# Designing a nanobody against the flagellar chaperone FliS

The target was FliS from Gammaproteobacteria, a chaperone that accompanies flagellin before its export.

Target sequence: MWSQQAMKAYHQADREAAAESENPHELVSVLFDELIRRMEAFRATMVDVTDEKIEDRSQHYGRAISLLHALQLSLDFEKGGEIANNLFKLYEYSRYQLLNCLQSGELEGLDVSLSSLREIREAWKAMSA

The site was a helical surface combining charged and hydrophobic side chains, approached by the CDR3 loop of a 126-residue nanobody. Residues are numbered sequentially along each chain, not by an antibody scheme.

Starting binder: DVQLVESGGGLVQAGGSLRVSCAASGRTISNYIMGWFRQAPGKEREFVAAISGSGGTTYYADSVKGRFTISRDSAKNTVYLQMNSLKPEDTAVYYCAAQRDYPGTPPRVDEFYDYWGQGTQVTVSS

Modelled complex:
Amino acid sequence: MWSQQAMKAYHQADREAAAESENPHELVSVLFDELIRRMEAFRATMVDVTDEKIEDRSQHYGRAISLLHALQLSLDFEKGGEIANNLFKLYEYSRYQLLNCLQSGELEGLDVSLSSLREIREAWKAMSA
Amino acid sequence: DVQLVESGGGLVQAGGSLRVSCAASGRTISNYIMGWFRQAPGKEREFVAAISGSGGTTYYADSVKGRFTISRDSAKNTVYLQMNSLKPEDTAVYYCAAQRDYPGTPPRVDEFYDYWGQGTQVTVSS
Repeated sequence: MWSQQAMKAYHQADREAAAESENPHELVSVLFDELIRRMEAFRATMVDVTDEKIEDRSQHYGRAISLLHALQLSLDFEKGGEIANNLFKLYEYSRYQLLNCLQSGELEGLDVSLSSLREIREAWKAMSA
Repeated sequence: DVQLVESGGGLVQAGGSLRVSCAASGRTISNYIMGWFRQAPGKEREFVAAISGSGGTTYYADSVKGRFTISRDSAKNTVYLQMNSLKPEDTAVYYCAAQRDYPGTPPRVDEFYDYWGQGTQVTVSS
């Protein structure tokens, strides 16, 4: 289910979680959880502009971008078909909205992205692996 | 694969009502989020309303909430937008659109809609 490329990307993105998982379904669930956590943390740094928050902004942004790339690398277009294409669109949209928020402070698109990712996470957790 | 044809547009006085329809063919709409978008001259296309594939969930732009109602008739494979208390600011070409109703698909984002109609003009005079 998971390619060697995807496993290498996950090692860099969340070494602690990747090392603990032998179940690909659980690994993807962990990546969704961490992505959403990092996007929420990034969002917080755009709302509360204290010096402490600003120092963490670039780290949260960069981590979220890396996790999106890892999830995109995990897509199987041959087996996933329309669902894989839809996820690809969502990951591209999410990267765009993270950048847009970073550059302009606009939260609406980032919040749409977060809502969509949370919904996918819940659907993913509900499936039997 | 899904073809969408809007109808029912026209000229109406401010405060009036109008119902636009979107007839779908090629596939049944029961697995699709159906949406309405509009575009006024010189403005970007904006979200108006959407209804889930099951029909159980509806979504509205803040600017139309309480005035517009989206509904579907599965037997006719058709989606409706009832527009009440119309304002001159509602003047636009109204587009029907469809996207597969997968978990996480955002109902308000036009780039996720794969199928579009050609639009119907609604003009609200003051």

At the outset, binder R100 and D114 formed salt bridges with target E82 and K89, respectively. Between them, the loop lay against the helices, with binder F112 resting on target K89, L90 and Y93. All structures and shifts in binding were computed, and none was checked by experiment. Each variant was compared with the parent sequence, the best design at that point.

## Variant 1: R100W + Y102R + P103T + F112Y

Following R100W + Y102R + P103T + F112Y, all in CDR3, the complex was predicted to be far less stable. In the parent, binder R100 and Y102 engaged target E82, P103 lay on target A123, and F112 covered target K89, L90 and Y93. The variant could not be placed reliably, and no single change could be blamed.

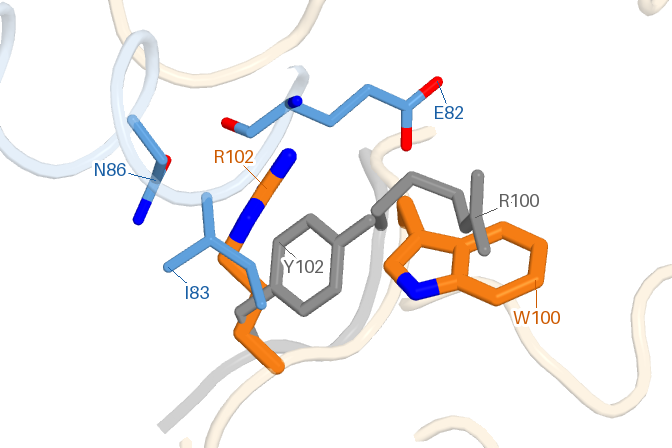
Y102R and R100W overlaid on the parent's pose near target E82, I83 and N86, with old side chains gray, new ones orange and target residues blue. The close-ups each come from a single predicted structure, whose polar contacts are dashed; the text counts only contacts that most of the models share.

## Variant 2: Y102L

The binder was modified through Y102L, and its predicted affinity rose. The CDR3 tyrosine had hydrogen-bonded to target E82 and rested against E82, I83 and N86. Leucine gave up that bond and settled against target W2 and N86. A compact nonpolar side chain may have fitted this spot better than a long phenol. Y102L was carried forward.

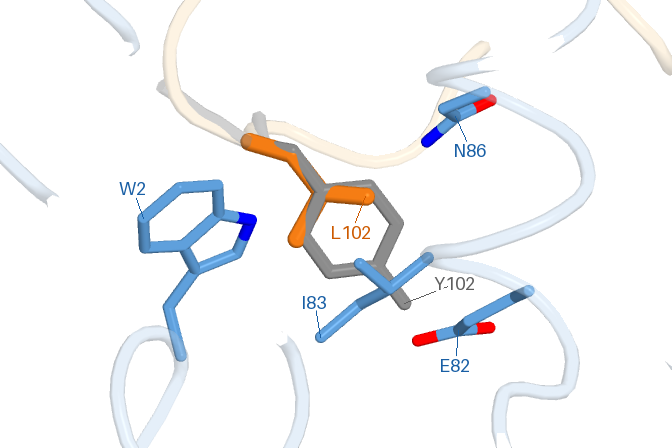
Y102L with target W2, E82, I83 and N86.

## Variant 3: P106D

Once P106D was introduced, the binder was expected to hold the target much more loosely. The CDR3 proline had sat on target V112, whereas no dependable arrangement emerged with aspartate. A charge would be a poor partner for valine, and removing proline may also have loosened the loop.

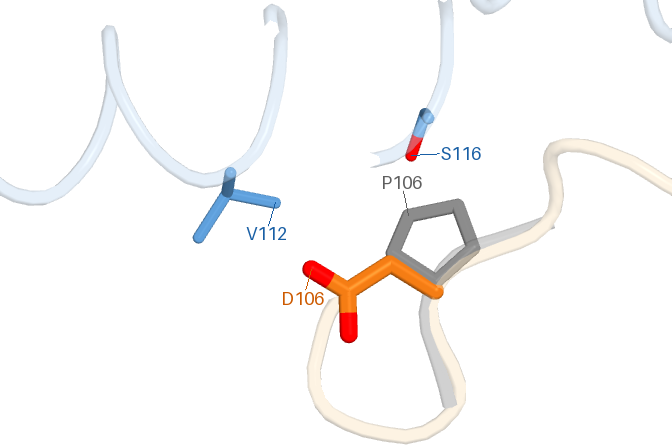
P106D overlaid on the parent's pose beside target V112 and S116.

## Variant 4: E111W

Following E111W, the complex showed improved binding in the model. The CDR3 glutamate had only grazed target K89 and Y93. Tryptophan spread over target E92, Y93 and Y96 and hydrogen-bonded to the K89 backbone. Elsewhere, the backbone of binder F112 bonded to K89, and R27 in CDR1 formed a salt bridge with target E82. The broad indole ring probably suited the tyrosine-rich patch. E111W joined the parent sequence.

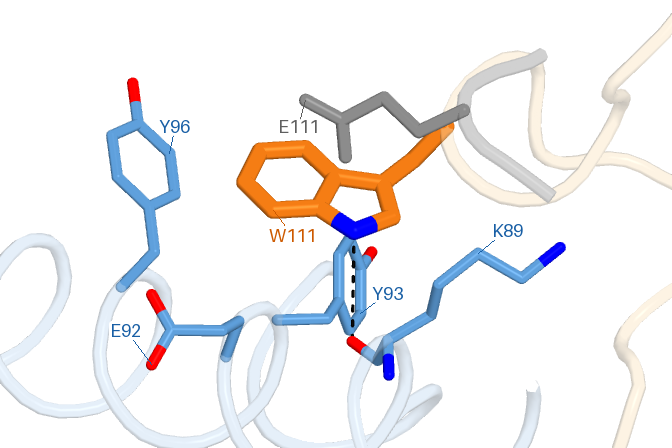
E111W with target K89, E92, Y93 and Y96.

## Variant 5: F112L

Relative to the parent sequence, F112L greatly weakened the predicted association. Leucine at this CDR3 position still touched target K89 and L90 but missed Y93. The hydrogen bonds from binder residues 111 and 112 to K89 both disappeared, although binder L102 regained a contact with target W2. Hydrophobicity alone was apparently insufficient without the reach and shape of phenylalanine.

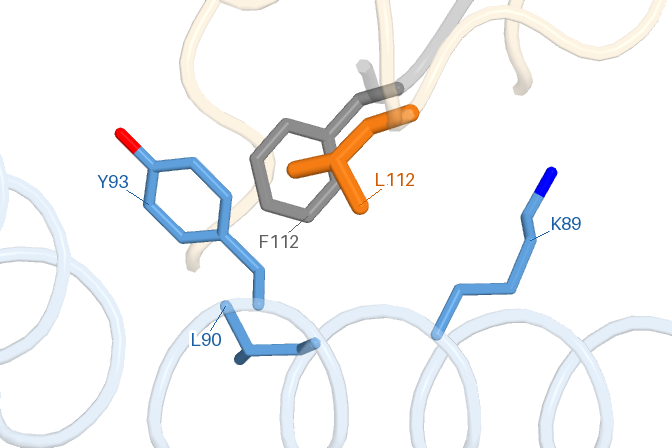
F112L with target K89, L90 and Y93.

## Variant 6: R100F + L102V + P106I + F112W

Predicted binding after R100F + L102V + P106I + F112W deteriorated sharply. These CDR3 positions had contacted target E82, N86, V112 and the K89/L90/Y93 patch, respectively. The variant had no trustworthy binding geometry. Removing the charge that paired with E82 may have contributed, but the effects could not be separated.

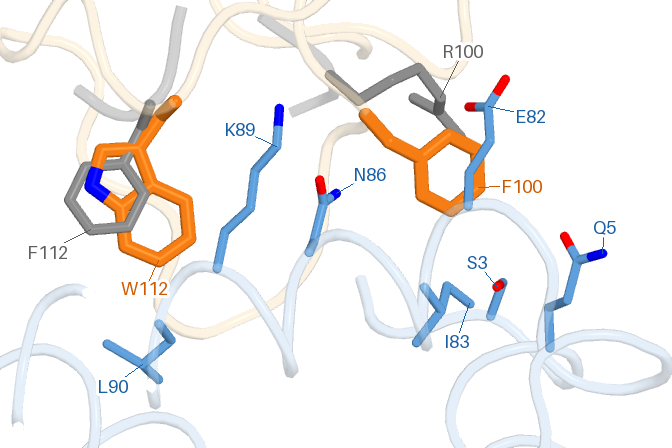
F112W and R100F with target S3, Q5, E82, I83, N86, K89 and L90.

## Variant 7: W111Q

Following W111Q, the modelled complex was less stable. Glutamine merely brushed target K89 and Y93, losing tryptophan's bond to the K89 backbone and its coverage of E92, Y93 and Y96. Binder L102 also left target N86. Because neutral glutamine made as little contact as the original glutamate, the benefit of tryptophan probably came from its ring rather than from charge removal alone.

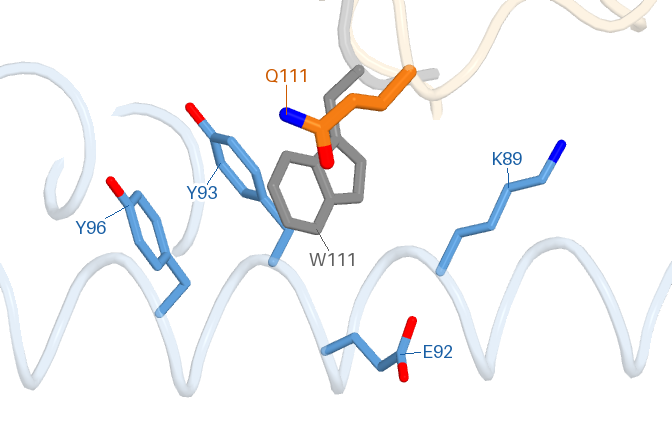
W111Q with target K89, E92, Y93 and Y96.

## Variant 8: P103W + G104H + W111F + F112Y

With CDR3 modified through P103W + G104H + W111F + F112Y, computed affinity fell steeply. Previously, binder P103 had touched target A123, the G104 backbone had bonded to target S116 and E119, and W111 and F112 had gripped the region around target K89 and Y93. No credible complex was obtained. Added bulk at 103 and 104 may have crowded the helix, though neither was isolated here.

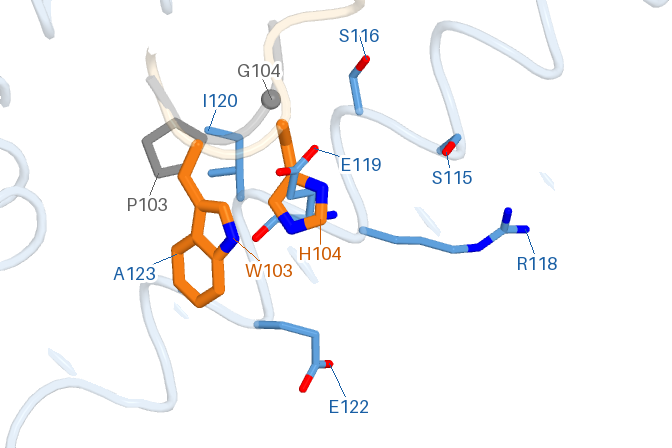
P103W and G104H overlaid on the parent's pose near target S115, S116, R118, E119, I120, E122 and A123.

## Variant 9: F112W

Once F112W was made alone, the binder was predicted to bind far more loosely. Tryptophan kept the contacts with target K89 and L90, including the hydrogen bond, but met N86 instead of Y93. Neighboring binder W111 lost target Y96. Since both smaller leucine and larger tryptophan lost Y93, this position seemed to require a close match in shape.

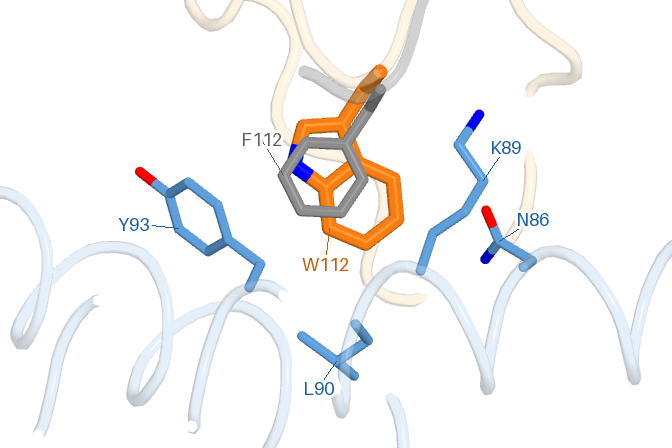
F112W with target N86, K89, L90 and Y93.

## Variant 10: R100I

Following R100I, the complex showed severely impaired binding in the prediction. Isoleucine still lay against target E82 but could not reproduce the salt bridge of the CDR3 arginine. This suggested that charge pairing mattered more here than simple contact.

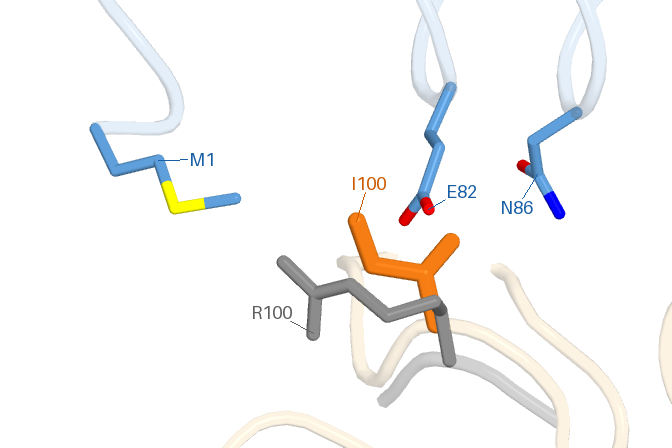
R100I with target M1, E82 and N86.

## Variant 11: G53W + T57S + T105F + R108Y

Relative to the parent sequence, G53W + T57S + T105F + R108Y markedly weakened the computed association. The CDR2 positions, 53 and 57, made no lasting target contact before or after. In CDR3, T105 had skimmed target N86 and E119, whereas F105 pressed on N86, L90 and I120. Binder Y108 newly grazed target V112. However, binder P106 lost V112, and binder F112 stopped packing against target K89. The new contacts may have displaced more useful ones.

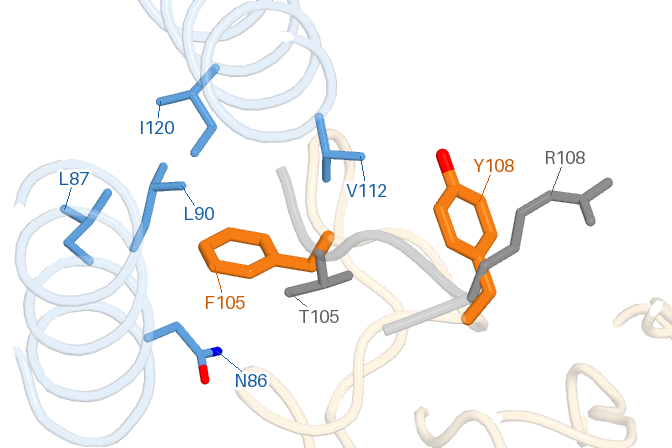
T105F and R108Y with target N86, L87, L90, V112 and I120.

## Variant 12: D114L

Binding after D114L was predicted to deteriorate greatly. The CDR3 aspartate had formed a salt bridge with target K89, and the leucine variant could not be positioned with any certainty. As at binder position 100, a hydrocarbon side chain seemed unable to replace a complementary charge.

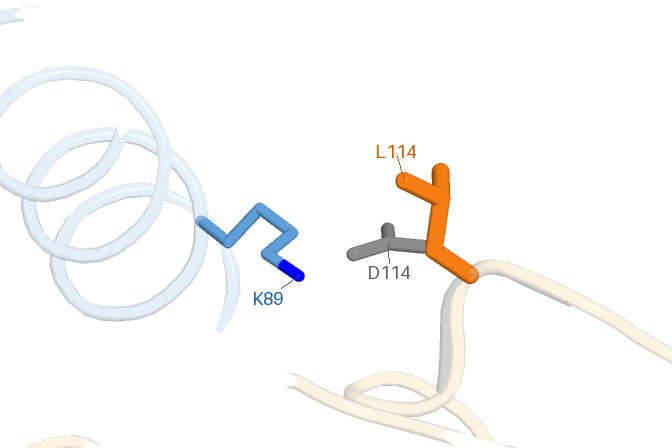
D114L overlaid on the parent's pose beside target K89.

## Variant 13: T105I

Following T105I, the complex was computed to be much less stable. Threonine had lightly touched target N86 and E119, while isoleucine grazed only N86. So small a difference did not explain the large loss, although a bigger, nonpolar residue may have suited these polar neighbors poorly.

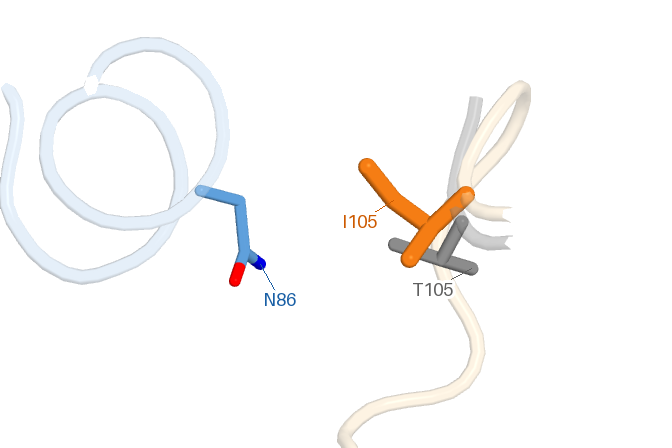
T105I with target N86.

## Variant 14: G104W

The binder was modified through G104W, and its expected affinity fell. Tryptophan reached target I83, L87 and I120 and kept the backbone hydrogen bond to S116. The bond to target E119 was lost, as was the contact between binder P103 and target A123. Glycine probably allowed a close backbone approach that was worth more than the added hydrophobic contact.

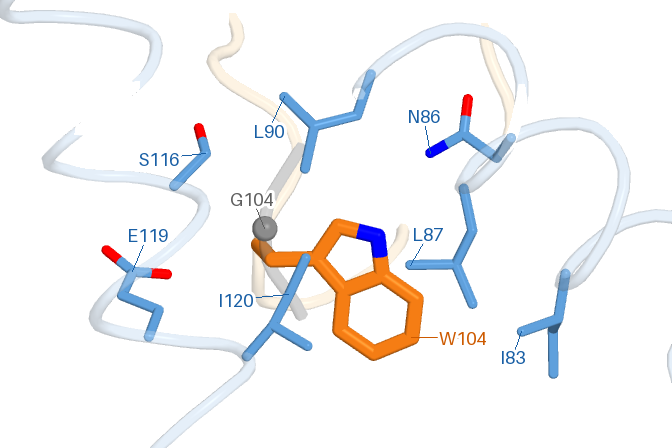
G104W with target I83, N86, L87, L90, S116, E119 and I120.

## Variant 15: S52R + T57S + T105S + R108H

Once S52R + T57S + T105S + R108H was introduced, the binder was predicted to bind more tightly. The CDR2 positions, 52 and 57, still had no persistent target contact. In CDR3, S105 kept threonine's light touch on target N86 and E119, and H108 brushed target V112, which arginine had not steadily reached. These contacts did not explain the gain, and no change could be credited individually. All four were retained.

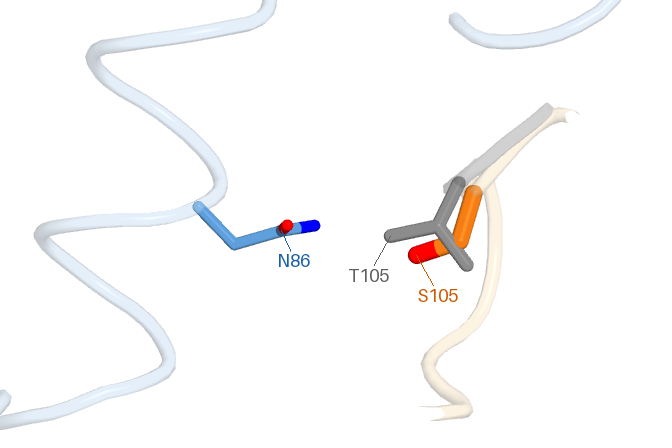
T105S with target N86.

## The final design

The best design combined S52R + T57S + Y102L + T105S + R108H + E111W. It was predicted to bind far better than the starting nanobody, with a confidently modelled interface.

Final binder: DVQLVESGGGLVQAGGSLRVSCAASGRTISNYIMGWFRQAPGKEREFVAAIRGSGGSTYYADSVKGRFTISRDSAKNTVYLQMNSLKPEDTAVYYCAAQRDLPGSPPHVDWFYDYWGQGTQVTVSS

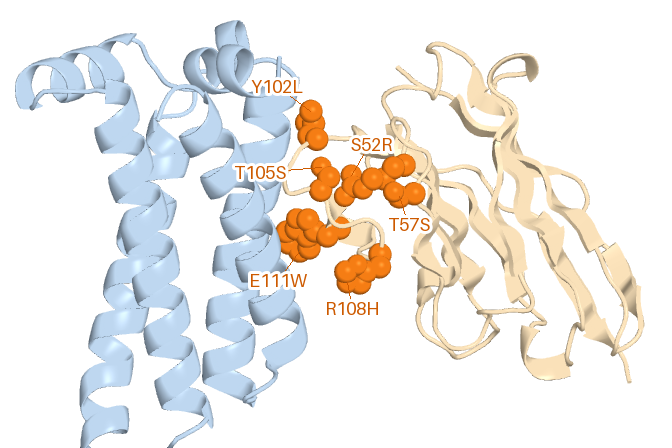
The final complex, with the target pale blue, the binder pale orange and side chains differing from the start as orange spheres.

## What FliS wants from a binder

The predictions favored an interface carried by CDR3 and held by complementary charges: binder R100 against target E82, joined by R27 from CDR1, and binder D114 against target K89. The target surface around K89, L90, Y93 and Y96 was best served by a broad tryptophan at binder position 111 and a closely fitting phenylalanine at 112.

Elsewhere, the models preferred compact binder residues: leucine at 102 against target N86, glycine at 104 for backbone bonds to target S116 and E119, proline at 106 on target V112, and a small polar side chain at 105. They disfavored trading either CDR3 salt bridge for a hydrophobic residue, resizing 112, putting an acid at 106, or adding bulk at 104 and 105, even when that bulk made new contacts.